The target is a DUF6908 domain-containing protein from Leptospira.

Target sequence: MKTIHGIIRKHGGKRGIEESSVRIEKEQESVLEIESIGKGPRGYDAIQVTQLVSREGEWIANPKIQFEIILFGTWKMDGEELKYEKQILYFPYTYIQEHMLEKDEVFEMNEDGQIKHTNQKKLNALKVLSYLWDGIFEEQGYLELYRSKNQSGEKKV

Starting minibinder: MKKYTKEELLAFAKKLAEKNPKLAKEYAEAVESGESKVNYIAELIKEALDTEIIKDAENPLGVVPVEEDDEDYDDLF

Predicted starting complex, target first:
């Protein structure tokens, strides 16, 4: 998720993405959209990442993925010393492929809005998908396109 | 979207394993479990195999390290 994270960072991080969404058009091939959607199912901050592709003169979402964004830390050996390293997890919990009428939910919710079950197989598949998807966004140059279109001082409310 | 047979999907997983064994293991498990997304993921693998995108990564999938000038990490999320 380095590419999506890098774009959010350039957009002003949490504050920036909560104030305005990101929309990056790559000529007439594709569009990348990133937007804050408030809180996810576990109460973490959440975003939606959408790729739009041109099909028959229309932009069609292909796909949309929703992520919870989780700051956490781990202990890692640096030589003979343990160090606490902060990390950010982009946790994919919803996949939507609108033109295929497909929707996958990682969390199964009860009527009280609490998580009843986590579908580990759907989660693992979404983690694979998200890794490849983000790498393709890097290869397509979306971070560089964001930089070229959003020179310093142009971001507004 | 092209639909692949299970044998074709597992062949993509073998090619993926040459560059990223951990990612390939997770994908092969998704194929074996019958996840509907496996065909879309196969299209992504095809695109990624001709590039430097696929690396053997030390970090778990979806994890981004906090970098050197990220002193405002609470403002990140």
């Amino acid at each position: 998720m380095k590419t999506i994270h890098g774009i959010i960072r350039k957009h002003g991080g949490k504050r920036g993405i909560e104030e305005s969404s990101v929309r990056i058009e790559k000529e007439q091939e594709s569009v990348l959209e990133i937007e804050s959607i408030g809180k996810g199912p576990r109460g973490y901050d959440a975003i939606q990442v959408t790729q739009l592709v041109s099909r028959e003169g229309e932009w069609i979402a292909n796909p949309k993925i929703q992520f919870e964004i989780i700051l956490f830390g781990t202990w890692k050996m640096d030589g003979e010393e343990l160090k606490y390293e902060k990390q950010i997890l982009y946790f994919p919990y919803t996949y939507i492929q609108e033109h295929m009428l497909e929707k996958d939910e990682v969390f199964e919710m009860n009527e009280d809005g609490q998580i009843k079950h986590t579908n580990q197989k759907k989660l693992n598949a979404l983690k694979v998908l998200s890794y490849l998807w983000d790498g393709i966004f890097e290869e397509q140059g979306y971070l560089e396109l964001y930089r070229s279109k959003n020179q310093s001082g142009e971001k507004k409310v | 979207m092209k639909k692949y047979t299970k044998e074709e999907l597992l062949a993509f997983a073998k090619k993926l394993a040459e560059k990223n064994p951990k990612l390939a293991k997770e994908y092969a498990e998704a194929v074996e479990s019958g996840e509907s997304k496996v065909n879309y993921i196969a299209e992504l693998i095809k695109e990624a195999l001709d590039t430097e995108i696929i690396k053997d990564a030390e970090n778990p999938l979806g994890v981004v390290p906090v970098e050197e000038d990220d002193e405002d990490y609470d403002d990140l999320f």

Every structure and every change in binding here is a prediction, not a measurement.

Each variant is built on, and compared with, the template, meaning the best design so far. Binder Y73, in the tail loop, only grazes target K86. Should Y73W go into affinity maturation?

Prediction: It is optional, since binding seems unaffected, and the template stays. W73 reaches target I8, K14, D45 and I69, but binder D75 loses its salt bridge to target R15, so gains and losses may cancel.

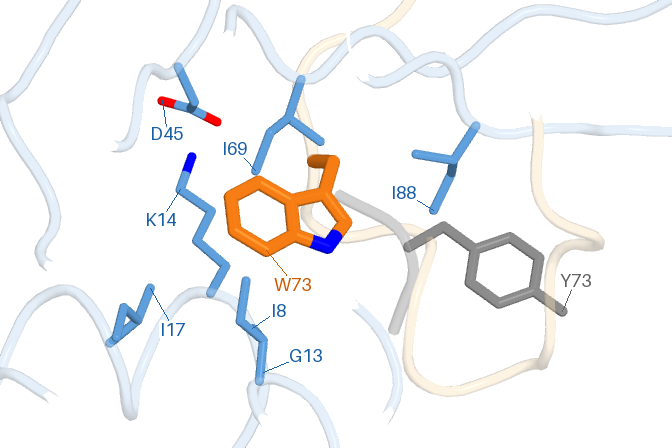
Y73W near target I8, K14, D45 and I69, with the old binder laid onto the new pose (old side chain gray, new orange, target residues blue). Only one of the repeated predictions is pictured each time, with dashes for its possible hydrogen bonds; the text goes by what most predictions agree on, which may be fewer bonds.

Binder S33, in helix 2, touches target K121, while L44, in helix 3, lies against target L129, L132, W133 and I136. Could S33P with L44F boost affinity?

Prediction: No, binding likely falls sharply, and both swaps are dropped. No reliable pose emerges. Proline may disrupt the helix or phenylalanine may crowd the hydrophobic patch, but the two cannot be separated.

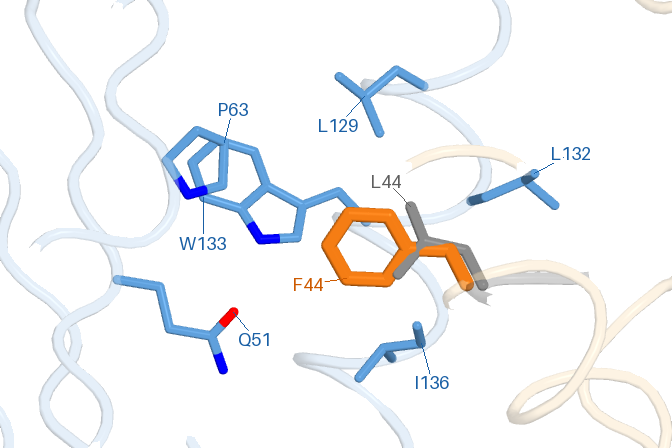
L44F beside target L129, L132, W133 and I136.

Binder D75, in the tail, makes a backbone hydrogen bond with target K14 and a salt bridge with R15. Does D75E cost anything?

Prediction: No, binding holds about level, and the template is unchanged. E75 keeps the backbone bond but not the salt bridge, which suggests that this charge pair contributes little.

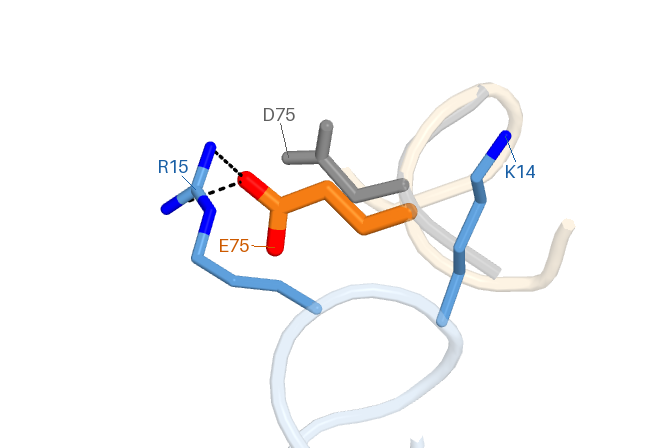
D75E beside target K14 and R15.

Binder S33 touches target K121. Binder K37, in helix 3, rests on target Y95, A125, L126 and L129 and pairs with D104. Would you expect S33D with K37M to destabilise the complex?

Prediction: No, the complex is likely stabilised, and this becomes the template. D33 forms a salt bridge with target K121, and M37 fills the lysine's site without its charge. Binder E35 also pairs with target K122, and binder S36 hydrogen-bonds to target D104. Methionine plausibly suits the largely hydrophobic surroundings, though this variant cannot divide the credit.

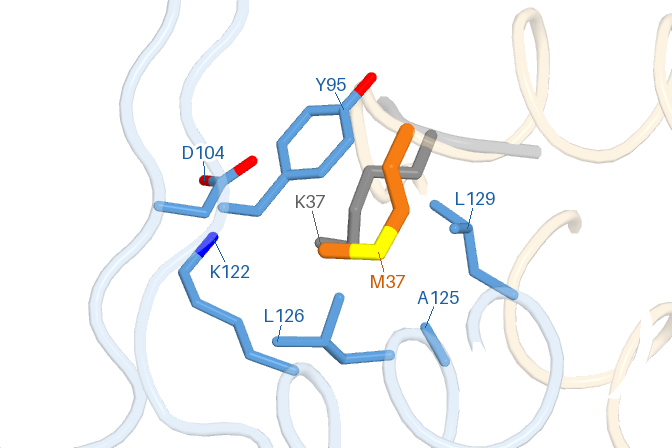
K37M among target Y95, D104, A125, L126 and L129.

Binder N59, in a loop, has no lasting target contact, and D75 now touches target R15 and hydrogen-bonds to its backbone. Should N59Y with D75E be taken forward?

Prediction: Yes, the pair seems to boost binding and joins the template. Y59 settles against target Q87, while E75 only brushes G13. D75E was neutral earlier, so the new aromatic contact is the likelier explanation, but N59Y is not tested alone.

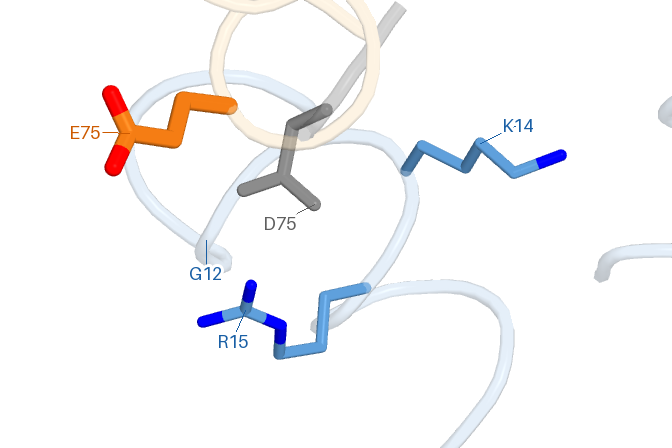
D75E near target G12, K14 and R15.

Binder M37 contacts target Y95, D104, A125, L126 and L129, and its helix 3 neighbour I45 skims L132. Could M37K with I45V strengthen binding?

Prediction: No, it likely reduces binding, so the template stands. V45 does contact target L132. K37 regains the salt bridge with D104 but leaves A125 and L129, and the polar links from binder E35 and S36 disappear. Poorer hydrophobic packing may be responsible, although either swap could contribute.

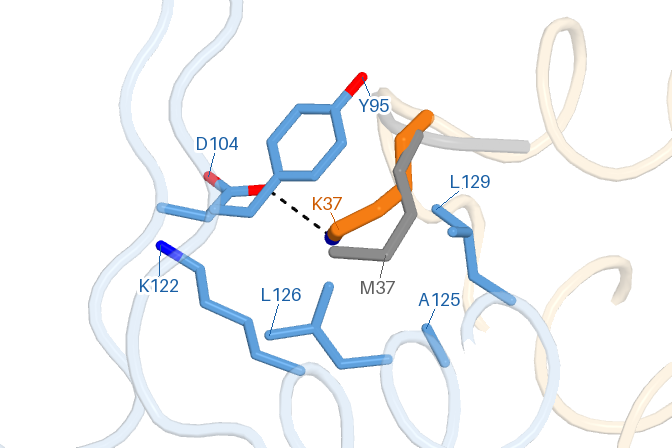
M37K among target Y95, D104, A125, L126 and L129.

Binder T51, in the loop after helix 3, leans on target E139, and M37 occupies its site by Y95 and L129. Does M37K with T51S carry a cost?

Prediction: Yes, binding weakens, and neither swap is kept. S51, a methyl group smaller, hardly reaches target E139. K37 pairs with D104 but loses A125, and the links from binder E35 and S36 vanish again. The recurrence casts suspicion on lysine without clearing serine.

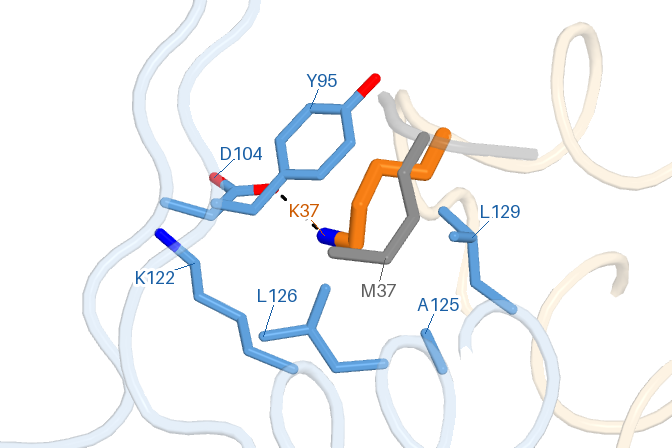
M37K with target Y95, D104, A125 and L129.

Binder I53, in helix 4, covers target G135, I136 and E139 and hydrogen-bonds through its backbone to Y131. Binder G62, just before the strand, makes a backbone bond with target Y90. Would I53T with G62Y destabilise the complex?

Prediction: Yes, it likely does, and the template is retained. Y62 keeps the backbone bond and adds packing on target L89, Y90 and K127, but binder L61 slips off K127 and V128. T53 touches only E139. Lost hydrophobic cover at either place could outweigh the new ring's contacts.

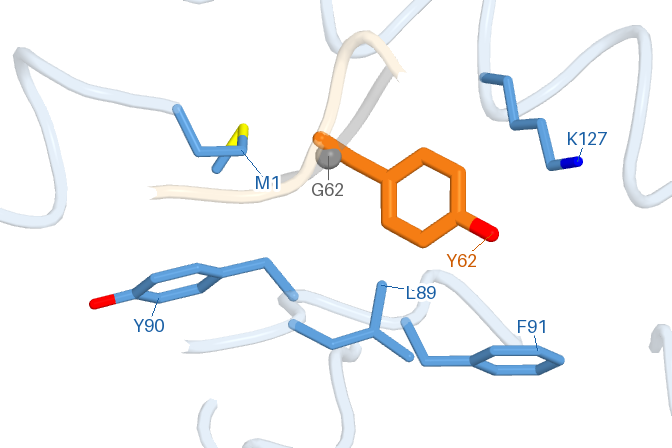
G62Y beside target L89, Y90 and K127.

Binder E35, in the loop before helix 3, touches target A125 and pairs with K122, though it lies near the like-charged D104. Binder D74, in the tail, makes backbone bonds with target K14 and R15. Should E35R with D74F enter affinity maturation?

Prediction: No, the pair seems to undermine binding severely and is discarded. R35 loses its pairing with target K122, and binder D33 loses its own with K121. F74 trades the backbone bonds for packing on target H5, G13 and I88. Arginine may be repelled by the lysines, but the rearranged tail could matter as much.

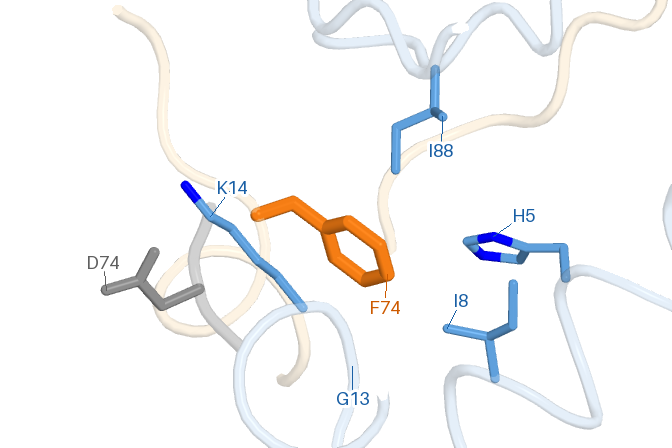
D74F near target H5, G13, K14 and I88.

Binder M37 sits against target Y95, D104, A125, L126 and L129. Could M37K on its own boost affinity?

Prediction: No, it likely reduces binding, and methionine stays. K37 forms the salt bridge with target D104 but leaves A125, while binder E35 loses its pairing with K122. This variant isolates the position and agrees with the others carrying this swap. The salt bridge probably fails to repay the cost of placing a charge among hydrophobic residues.

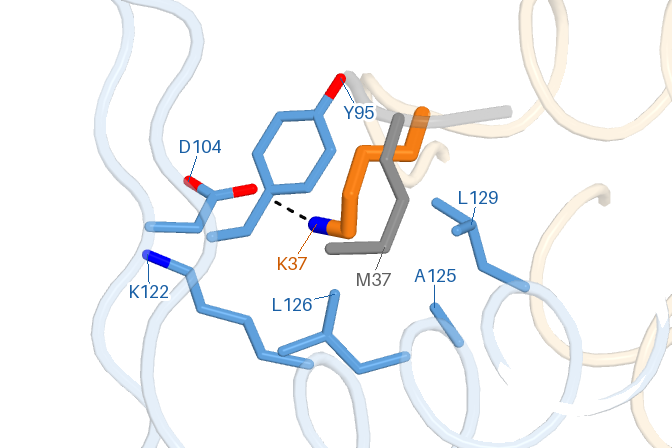
M37K alongside target Y95, D104, K122, A125 and L126.

Binder A30, in helix 2, touches target A125, and L61, in the loop before the strand, spans target K127, V128 and Y131. Does A30Y with L61W cost anything?

Prediction: Yes, much binding is lost, and both swaps are set aside. Y30 reaches target N124, A125 and V128, but W61 retains only K127, and binder L23 leaves Y131 and L132. One or both bulky rings may prop the binder away from this target helix.

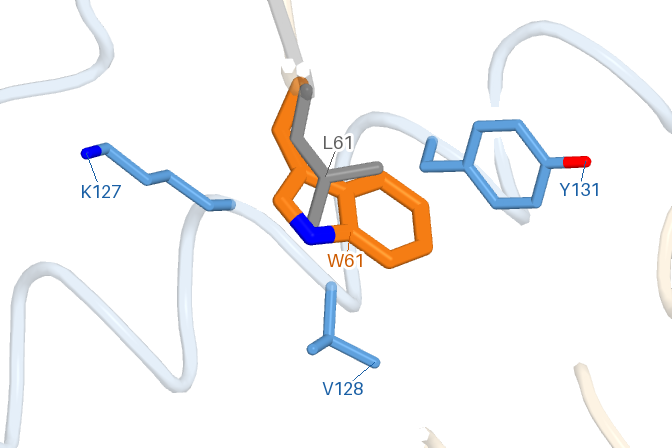
L61W beside target K127, V128 and Y131.

Binder L44 nestles against target L129, L132, W133 and I136. Would you expect L44I to destabilise the complex?

Prediction: Yes, the complex is likely less stable, so leucine remains. I44 keeps the rest of the patch but loses target L129. The two side chains are isomers, which points to shape: isoleucine branches closer to the backbone and apparently fits less well.

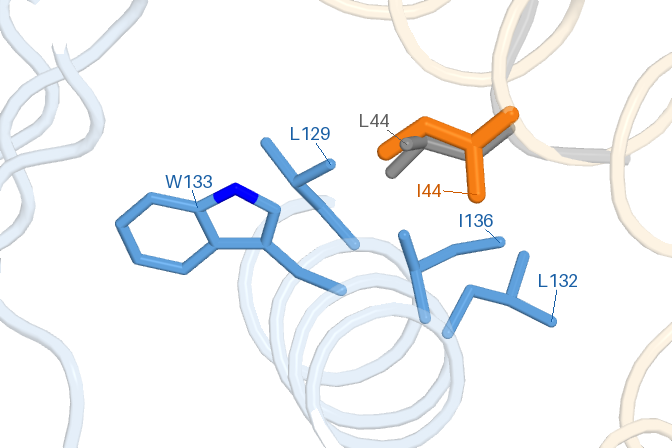
L44I against target L129, L132, W133 and I136.

Binder F77, the C-terminal residue, lies among target I8, K14, I17, D45, I47 and I69. Should F77Y be taken forward?

Prediction: It is optional, as binding seems unaffected, and the template does not change. Y77 occupies much the same site, gaining a hydrogen bond to target D45 and a contact with G13 while losing I47. The hydroxyl appears to be tolerated without a net benefit.

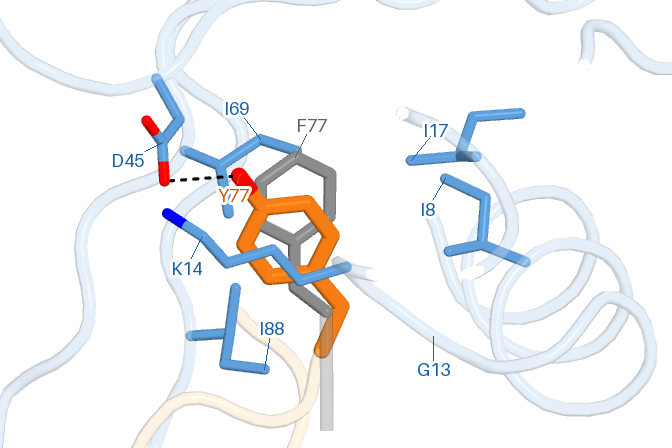
F77Y among target I8, K14, I17, D45 and I69.

Binder V63, in the strand, contacts target F72, Q87 and L89. Just beyond it, V66 lies along target K86, Q87 and I88 and makes a backbone bond with K86. Could V63A with V66L strengthen binding?

Prediction: No, binding likely drops steeply, and both valines stay. A63 touches only target F72, while L66 moves its backbone bond to L71, and binder V64 stops packing on I88. Valine favors extended backbones, so either swap may disturb the strand pairing.

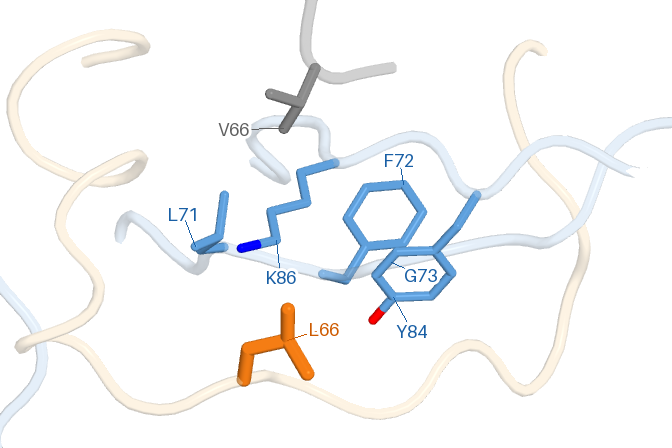
V66L near target L71, F72 and K86, with the old binder laid onto the new pose.

Binder L61 rests across target K127, V128 and Y131. Does L61I come at a price?

Prediction: Yes, binding weakens, and the swap is not adopted. I61 loses target V128, and binder A57 comes away from Y131. Tryptophan here also missed V128, suggesting that leucine's shape matters more than hydrophobicity alone.

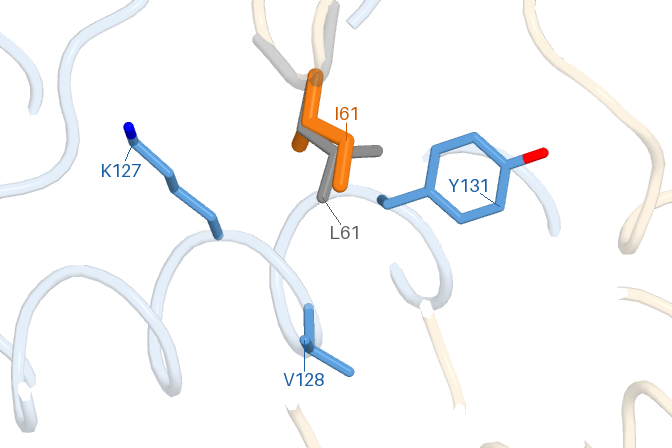
L61I beside target K127, V128 and Y131.

Binder T51 touches target E139, and binder Y59 touches target Q87. Would T51S with Y59N destabilise the complex?

Prediction: Yes, it likely does, and the template is kept. S51 scarcely meets target E139, and N59 finds no stable partner. The result fits a useful role for tyrosine, but T51S appears only in weakened pairs and may share the responsibility.

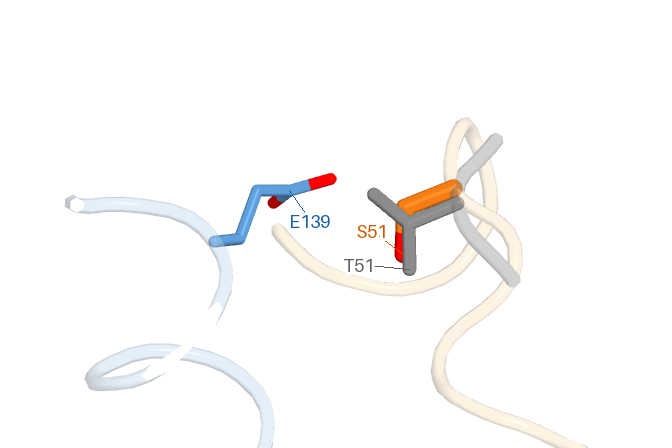
T51S beside target E139.

Binder F77 fills the site formed by target I8, K14, I17, D45, I47 and I69. Should F77Q go into affinity maturation?

Prediction: Yes, it seems to boost binding and becomes the template. Q77 leaves that site and hydrogen-bonds through its backbone to target Y44. The tail rearranges, with binder Y73 now against target K14, D45 and I69, and binder L76 against I70 and F72. Phenylalanine and tyrosine both stayed in the site, so a polar, non-aromatic end may allow a better tail arrangement. The contacts of Q77 alone do not explain the gain.

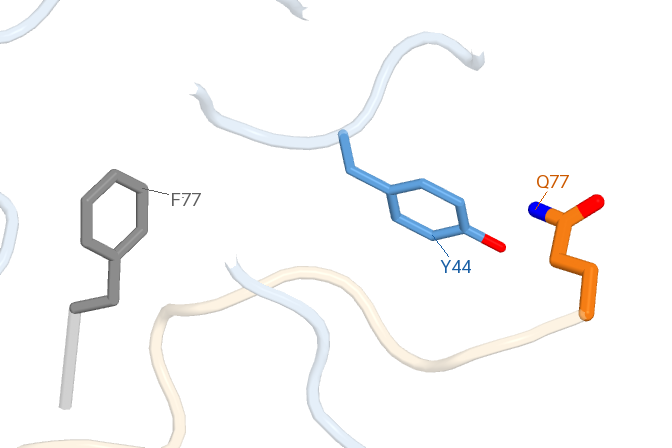
F77Q beside target Y44, with the old binder laid onto the new pose.

This variant is the best overall, carrying S33D, K37M, N59Y, D75E and F77Q. It is predicted to bind far better than the starting design, with a confidently modelled interface.

Final minibinder: MKKYTKEELLAFAKKLAEKNPKLAKEYAEAVEDGESMVNYIAELIKEALDTEIIKDAEYPLGVVPVEEDDEDYDELQ

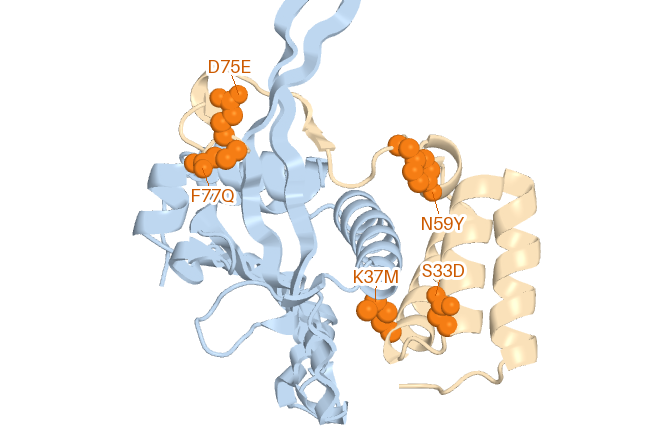
The final complex, target pale blue and binder pale orange, with side chains that differ from the start as orange spheres.

The predictions favor closely fitted hydrophobic side chains along the target helix from A125 to I136. The best-supported choices are binder M37 against target Y95, A125, L126 and L129, binder L44 against L129, L132, W133 and I136, and binder L61 against K127, V128 and Y131. Lysine at 37 and isoleucine at 44 or 61 each weaken predicted binding on their own.

Paired swaps give less certain guidance. They favor acidic binder residues at 33 and 35 facing target K121 and K122, a small A30, T51 and I53 near target E139, and tyrosine at 59, although its contact with target Q87 does not persist in the final model. They also favor keeping binder G62, V63 and V66, in the stretch that runs along target K86 to Y90. Proline at 33, arginine at 35 and aromatic rings at 30, 44, 61, 62 or 74 appear only in weakened variants and are best treated with caution.

The binder's tail is more forgiving at 73 and 75, where conservative swaps change little. At position 77, the predictions favor polar glutamine over an aromatic ring.